# Reading a nanobody interface, one round at a time

The target is a PhnB-like domain-containing protein from Bacteroidota, possibly just one domain of it: MIKLNTYINFKNNECLGAMEFYQSILGGNLNVMSVKGSPMEDAFPDGINILHADLTGDDFTIQGTDIANPDVEATNGIVSITLNCPNLEDMRNKFARLSEGGKTVHPIMTFFAGSMGNVVDKYGVRWGIFTEEKE

The starting binder is a nanobody (VHH) of 118 residues: QVQLVESGGGLVQAGGSLRLSCAASGSTISDYFIGWYRQAPGKQRDFLAVIDLTGNTYYADSVKGRFTISRDNAKNTAYLQMNSLKVEDTAVYYCAALNVKTTGKAYWGQGTQVTVSS

Predicted starting complex, target first:
Amino acid sequence: MIKLNTYINFKNNECLGAMEFYQSILGGNLNVMSVKGSPMEDAFPDGINILHADLTGDDFTIQGTDIANPDVEATNGIVSITLNCPNLEDMRNKFARLSEGGKTVHPIMTFFAGSMGNVVDKYGVRWGIFTEEKE
Amino acid sequence: QVQLVESGGGLVQAGGSLRLSCAASGSTISDYFIGWYRQAPGKQRDFLAVIDLTGNTYYADSVKGRFTISRDNAKNTAYLQMNSLKVEDTAVYYCAALNVKTTGKAYWGQGTQVTVSS
């Protein structure tokens, strides 16, 4: 069976802070491997902190790194991560949390299939936060 | 646990080329960062190149433009293409695999000798 995962290339050594931020919102087990102390320590300039991070919950996996291309711009917007929330309270909470320091793309709106809002978080990651519940 | 075996070393004239292979067994390398290192007699082990899970590559300045790391996950093998070899490249070459998805354990091969003659 094919499994699809999100792999985020963070800039400015934001991987650890971002993954901890997502853990505080989504839960899950966060495993972090630093560049320092690894056999690849000498491969990277000073200030590159995280070789790999893995946040795993029951129904999701989010991965990230600091070692990717540091010049990658976070303004693309072609891809969004979608959260399917069990109810309106959860959706509003996650939308508010992910919006902290970020940019609302579309405020939460009710439509025929449920309710949804879109945000780019403070790390440049684009999210769609959805629930089947209506106001 | 992954086991690594390097091959492809040997004697080569300066300016020549060699392709090293790092064959893995015991686990697939798809979850591993793969690196190449070398150690000349009496010196510390030097980093040369690394390739991450998504295919991005990173090189030491001393080999940038001359060496190319690659991987073939279907063959469970990584490679180091070495061009424009210099006498200073004479060393034992090692590959390493770093399991970035679990405990971060690193695995090393036994090495292959590369000797560059003038």

The site on the target combines strand residues, including Y7, N9, M33, L51 and H52, with helical D42 and A43 and loop residues such as P39, M40, F44, P45, I67 and A68. Numbering runs sequentially along each chain and follows no antibody scheme.

Nothing here was measured: all structures and binding effects are computational predictions. In each round, a script makes one or more swaps in the working design, the best binder so far. At the outset this is the starting nanobody, which has no reliably modelled position on the target.

## CDR3 and CDR2

Q: Round 1 makes the swap G104F in the binder's CDR3. How does it compare with the start?

A: Predicted binding is weaker, and the swap is dropped. Phenylalanine puts a large ring where there was no side chain and restricts a backbone that glycine leaves flexible. Neither version settles convincingly on the target, however, so no contact can explain the result.

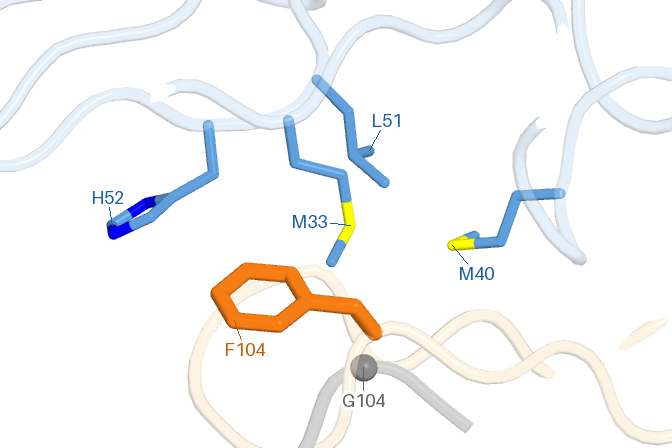
G104F near target M33, M40, L51 and H52, with the old binder laid onto the new pose, the old residue in gray, the new one in orange and target residues in blue. Throughout, dashed lines are the polar contacts of just the one model drawn; some don't hold up in repeat predictions, and the text doesn't count them.

Q: Round 2 pairs Y58N in CDR2 with N99D in CDR3. What follows?

A: The pair gives stronger predicted binding, and both swaps enter the working design. The nanobody now has a credible placement. Its N58 forms a hydrogen bond to the backbone of target A43, while its D99 only grazes target M33. A small amide suits an exposed stretch of backbone, but the swaps arrive together and neither can take the credit alone.

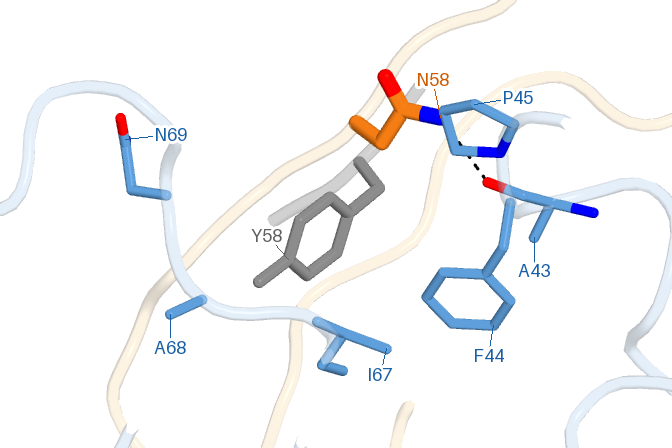
Y58N with target A43, F44, P45, I67, A68 and N69.

Q: Round 3 tries A106L in CDR3. What happens to predicted binding?

A: It becomes stronger, so L106 is kept. Alanine meets only target P39, whereas leucine lies against both P39 and M40. Binder V50 also comes into contact with M40. Proline and methionine offer a nonpolar surface, and the likely benefit is that a longer aliphatic side chain covers more of it.

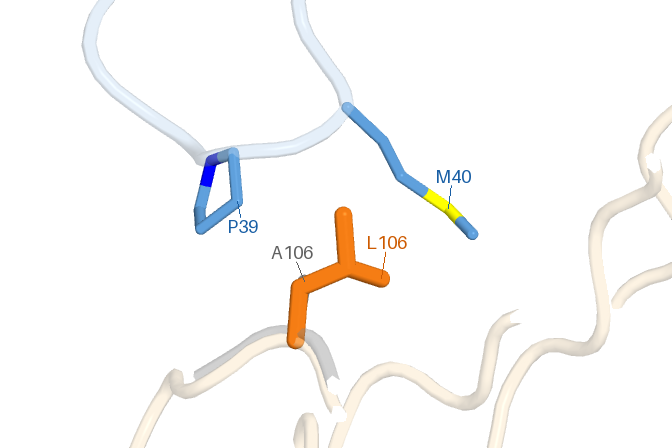
A106L beside target P39 and M40.

## Across the three binding loops

Q: Round 4 combines F33W in CDR1 with V100L in CDR3. How does this design fare?

A: Predicted binding is far weaker, and both swaps are discarded. In the working design, binder F33 rests against target F44, L51 and I67, and binder V100 against target M33, L51 and H52. After the swaps, the binder can no longer be placed with confidence. Both side chains grow next to the same target leucine, so crowding is plausible, though either swap or both could be responsible.

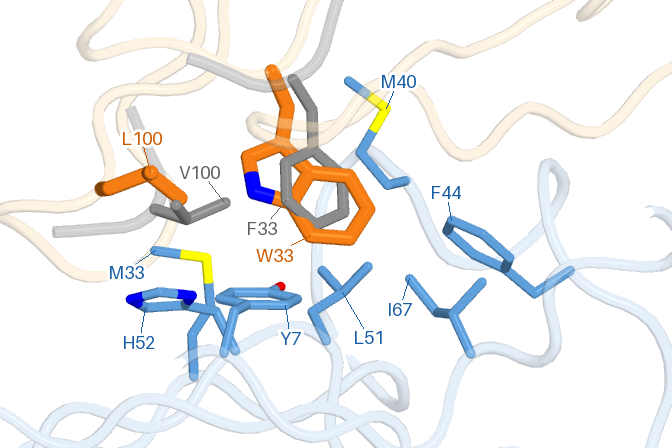
F33W and V100L with target Y7, M33, M40, F44, L51, H52 and I67.

Q: In round 5, V50P in CDR2 accompanies G104K in CDR3. What is the result?

A: Predicted binding is about the same, and the working design stands. Binder V50 touches target M40, A43 and F44, of which proline keeps A43 and F44. Binder G104 only brushes target M33 and P39, while lysine lies along M33 and forms hydrogen bonds to target N31 and the backbone of V32. Binder F33 also trades target F44 for M40. Gains and losses may cancel, and the new hydrogen bonds may be worth little if they merely replace bonds to water.

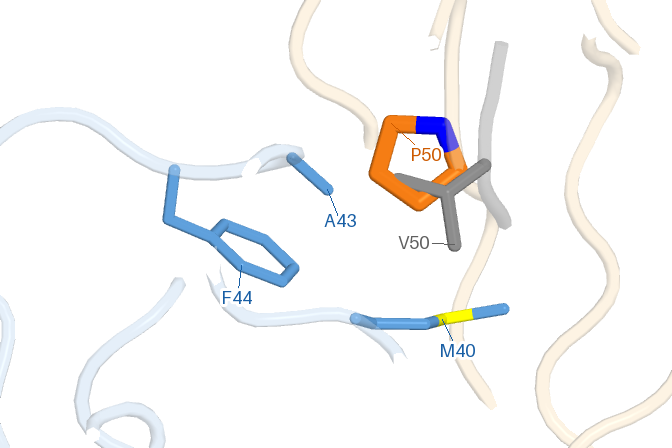
V50P with target M40, A43 and F44.

Q: Round 6 introduces T54V in CDR2. What is its effect?

A: There is no appreciable change in predicted binding, so the binder keeps T54. Threonine and valine have nearly the same shape, with a methyl replacing the hydroxyl, and both sit against target Y7. In this design, the greasier side chain brings no evident advantage.

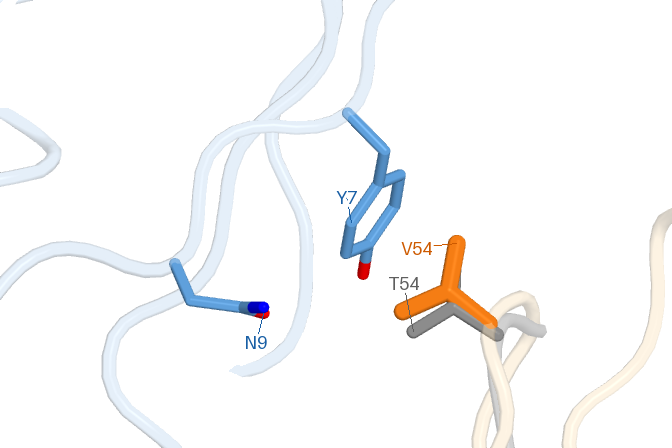
T54V beside target Y7 and N9.

Q: Round 7 tests L106Y in CDR3. How does it compare with the working design?

A: Far weaker binding is predicted, and leucine stays. The binder's L106 covers target P39 and M40, but with tyrosine the model finds no dependable arrangement for the complex. A rigid ring tipped with a hydroxyl may fit this nonpolar patch poorly, although there are no trustworthy new contacts with which to check that idea.

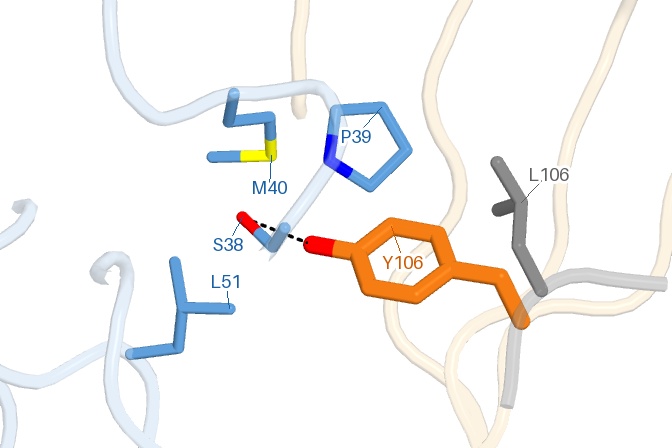
L106Y with target S38, P39, M40 and L51.

Q: Round 8 makes G35V in CDR1 together with N58V in CDR2. Where does that leave predicted binding?

A: It stays roughly level, and neither swap is kept. Binder G35 is at the very edge of contact with target M40, and valine meets it properly, as does binder framework residue F47. At binder position 58, the hydrogen bond to the backbone of target A43 gives way to nonpolar contact with F44.

Elsewhere, binder F33 loses target F44, binder V50 loses target A43, and binder L53 loses target Y7. The contacts seem to be redistributed without net gain. The hydrogen bond from N58 is evidently dispensable, at least when V35 is present.

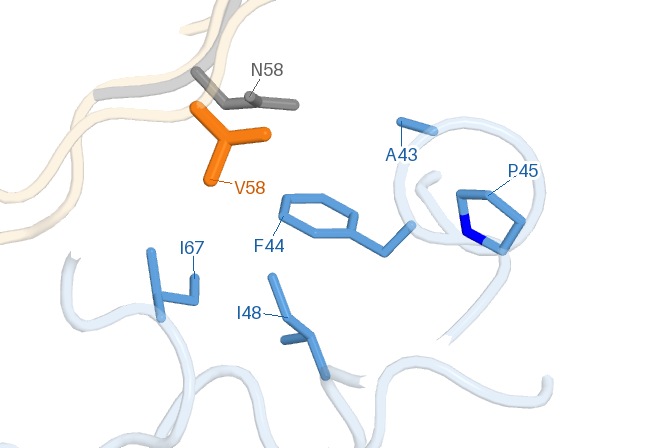
N58V with target A43, F44, P45, I48 and I67.

## CDR3 along the strands and the P39 loop

Q: Round 9 brings K101M to CDR3. What does the model predict?

A: Predicted binding is essentially unchanged, so K101 remains. The binder's lysine skims target N31, H52, D54 and Q63, whereas methionine settles against H52. The lysine makes no salt bridge to target D54, which may explain why its charge can be removed at so little cost.

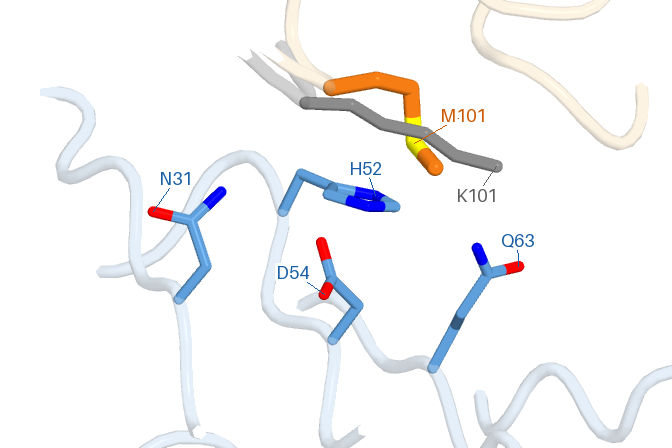
K101M with target N31, H52, D54 and Q63.

Q: Round 10 puts L106W into CDR3. What comes of it?

A: The swap weakens predicted binding and is set aside. Tryptophan still contacts target P39 and M40, and binder W108 now reaches P39 too. However, binder F33 loses target F44, and binder V50 loses both A43 and F44. The broad ring appears to keep its own contacts at its neighbours' expense. Size cannot be the whole explanation, since the smaller tyrosine does more harm, but both rings fare worse than leucine.

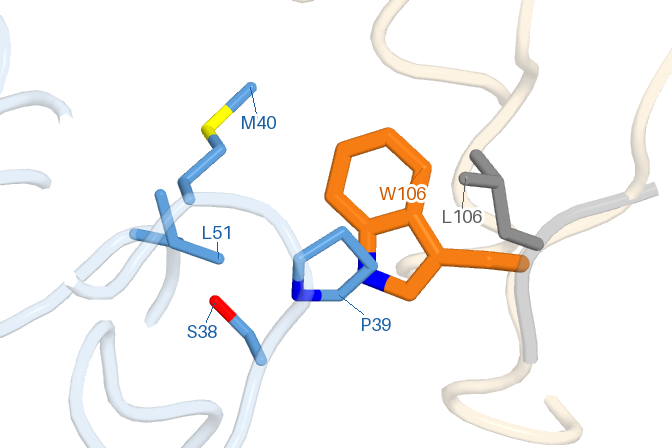
L106W with target S38, P39, M40 and L51.

## CDR2 and CDR1, from target Y7 to M40

Q: Round 11 tries T54L in CDR2. How does the binder respond?

A: Predicted binding is comparable, and the working design is unchanged. Leucine leans on target Y7 just as threonine does, while binder D52 loses contact with target I67. The longer side chain finds no new partner, which suggests that extra reach offers little here.

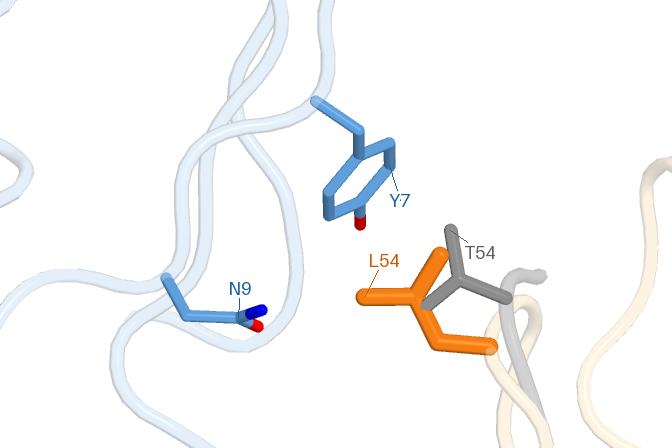
T54L beside target Y7 and N9.

Q: Round 12 makes the swap N56L in CDR2. What is the outcome?

A: Predicted binding holds steady, and N56 is retained. The binder's asparagine forms a hydrogen bond to target N9 and touches A68. Leucine keeps the A68 contact but cannot make that bond, and binder L53 also loses target Y7. The contacts do not explain why these losses cost so little, but the bond to N9 appears to be optional.

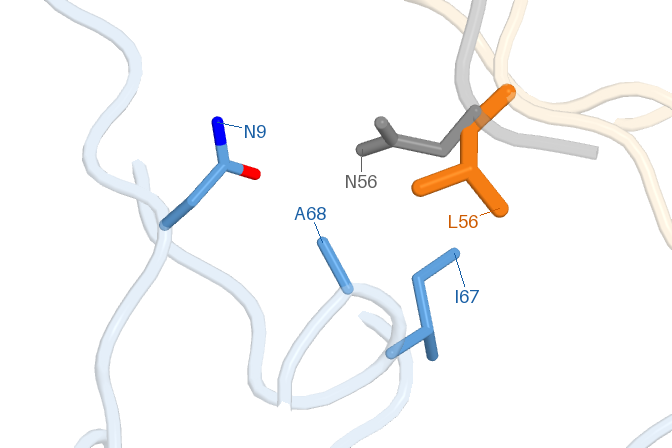
N56L with target N9, I67 and A68.

Q: Round 13 introduces F33V in CDR1. How does it fare?

A: Stronger binding is predicted, and V33 joins the working design. The binder's phenylalanine lies against target F44, L51 and I67. Valine gives these up and contacts target M40, which binder V50 no longer touches.

A shorter list of partners can therefore accompany a better prediction. One inference is that the ring is too bulky for the surrounding loops to sit comfortably. That would fit the result with tryptophan in round 4, although that round also changes binder position 100.

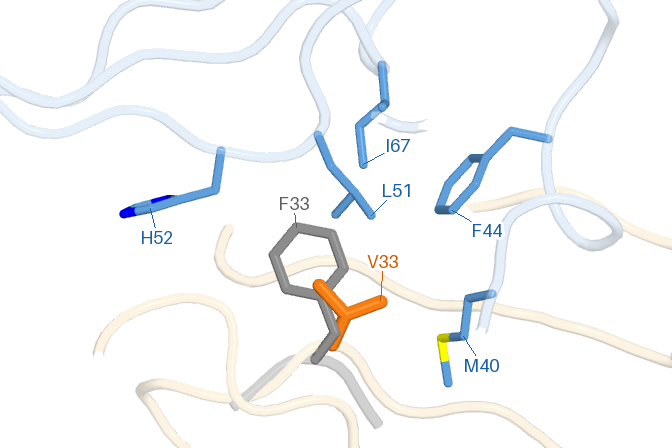
F33V with target M40, F44, L51, H52 and I67.

Q: Round 14 applies T54V in CDR2 to the current working design. What happens?

A: Predicted binding is stronger, and V54 is carried forward. Both threonine and valine touch target Y7, so the contacts do not account for the gain. The same swap is neutral in round 6, and the only sequence difference between the two settings is F33V. Perhaps V33 lets the binder sit so that a methyl serves better than a hydroxyl against the target's ring. A neutral swap can be worth repeating after another position changes.

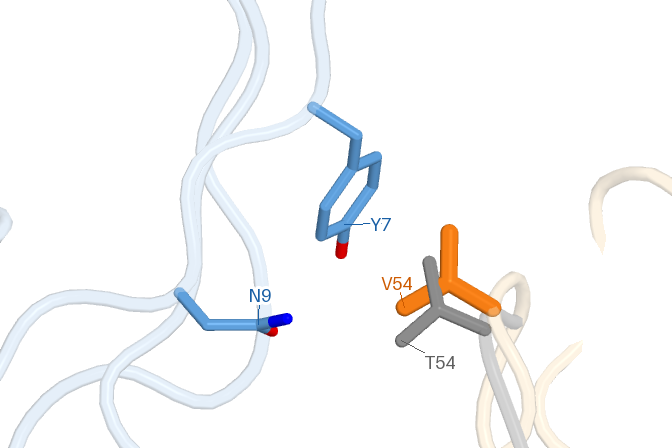
T54V with target Y7 and N9.

## CDR3 facing target H52

Q: Round 15 tests K101T in CDR3. What does it do to predicted binding?

A: It makes little difference, and lysine stays. Binder K101 has only glancing contact with target H52, D54 and Q63, while threonine rests against H52. As with methionine, closer contact with the histidine brings no clear benefit, so this position seems tolerant of quite different chemistry.

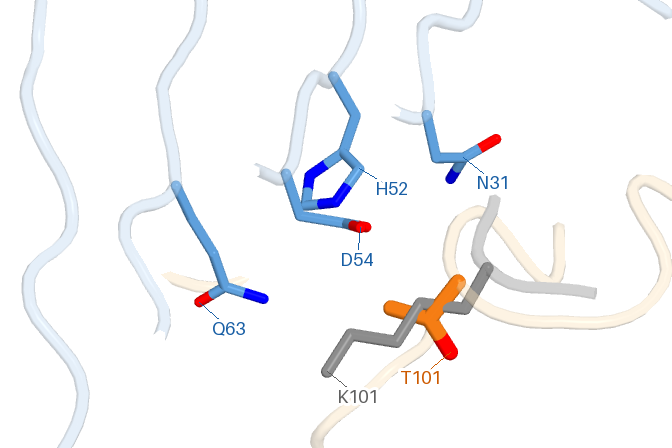
K101T with target N31, H52, D54 and Q63.

Q: Round 16 combines A96I and V100T, both in CDR3. How does the pair compare?

A: Predicted binding is much weaker, and neither swap is adopted. Binder A96 scarcely reaches target M40, whereas isoleucine lies against it. Binder V100 contacts target M33 and H52, but threonine keeps only H52. Binder V50 also regains target M40, and framework Y37 forms a hydrogen bond to target D42.

These added contacts do not rescue the design. Isoleucine may crowd the space around target M40, or threonine's hydroxyl may suit target M33 poorly. The paired swaps cannot separate these possibilities.

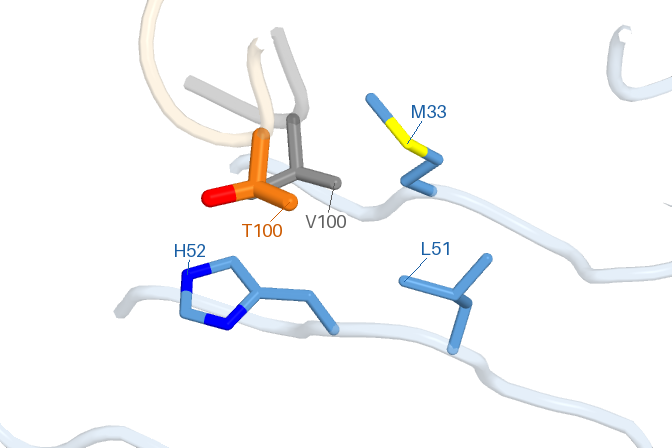
V100T with target M33, L51 and H52.

## The whole interface

The best design overall is the working design from round 14, carrying F33V, T54V, Y58N, N99D and A106L. Its predicted binding is far stronger than that of the start, and its modelled interface is moderately confident.

Its sequence is: QVQLVESGGGLVQAGGSLRLSCAASGSTISDYVIGWYRQAPGKQRDFLAVIDLVGNTNYADSVKGRFTISRDNAKNTAYLQMNSLKVEDTAVYYCAALDVKTTGKLYWGQGTQVTVSS

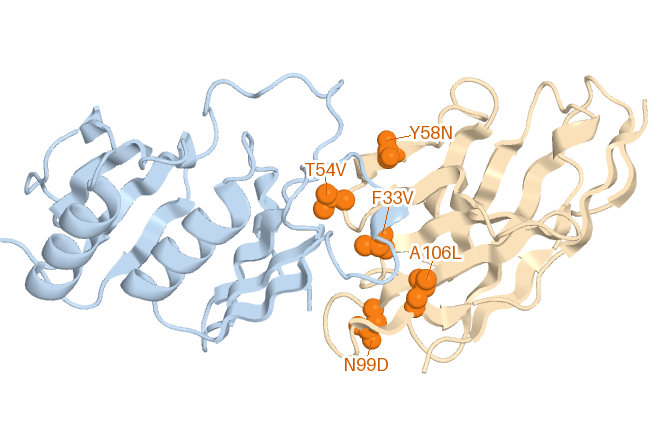
The whole final complex, with the target in pale blue, the binder in pale orange and side chains that differ from the start as orange spheres.

## What this target wants from a binder

The predictions favor a largely nonpolar interface built from small and medium aliphatic side chains. Target P39 and M40 are covered by binder L98 and L106, with binder V33 also on M40. Binder L98 and V100 meet target M33, and V100 reaches H52. Binder F47 and V50 cover target A43, with V50 extending to F44, while binder L53 and V54 lie against target Y7. The best-supported choices are leucine at 106, valine at 33 and, once V33 is present, valine at 54.

Polar binder residues complete the surface. D52 touches target I67, N56 forms a hydrogen bond to target N9, and N58 forms one to the backbone of target A43. Both bonds appear replaceable, and binder position 101 accepts lysine, methionine or threonine.

The predictions argue against tyrosine or tryptophan at binder position 106, a bulky ring at 33 and, on the starting design's evidence alone, phenylalanine at 104. They also favor leaving binder A96 and V100 alone, although these are changed only in paired swaps. Added contacts do not in themselves improve predicted binding: the favored side chains cover the target's nonpolar patches while apparently leaving their neighbours room to fit.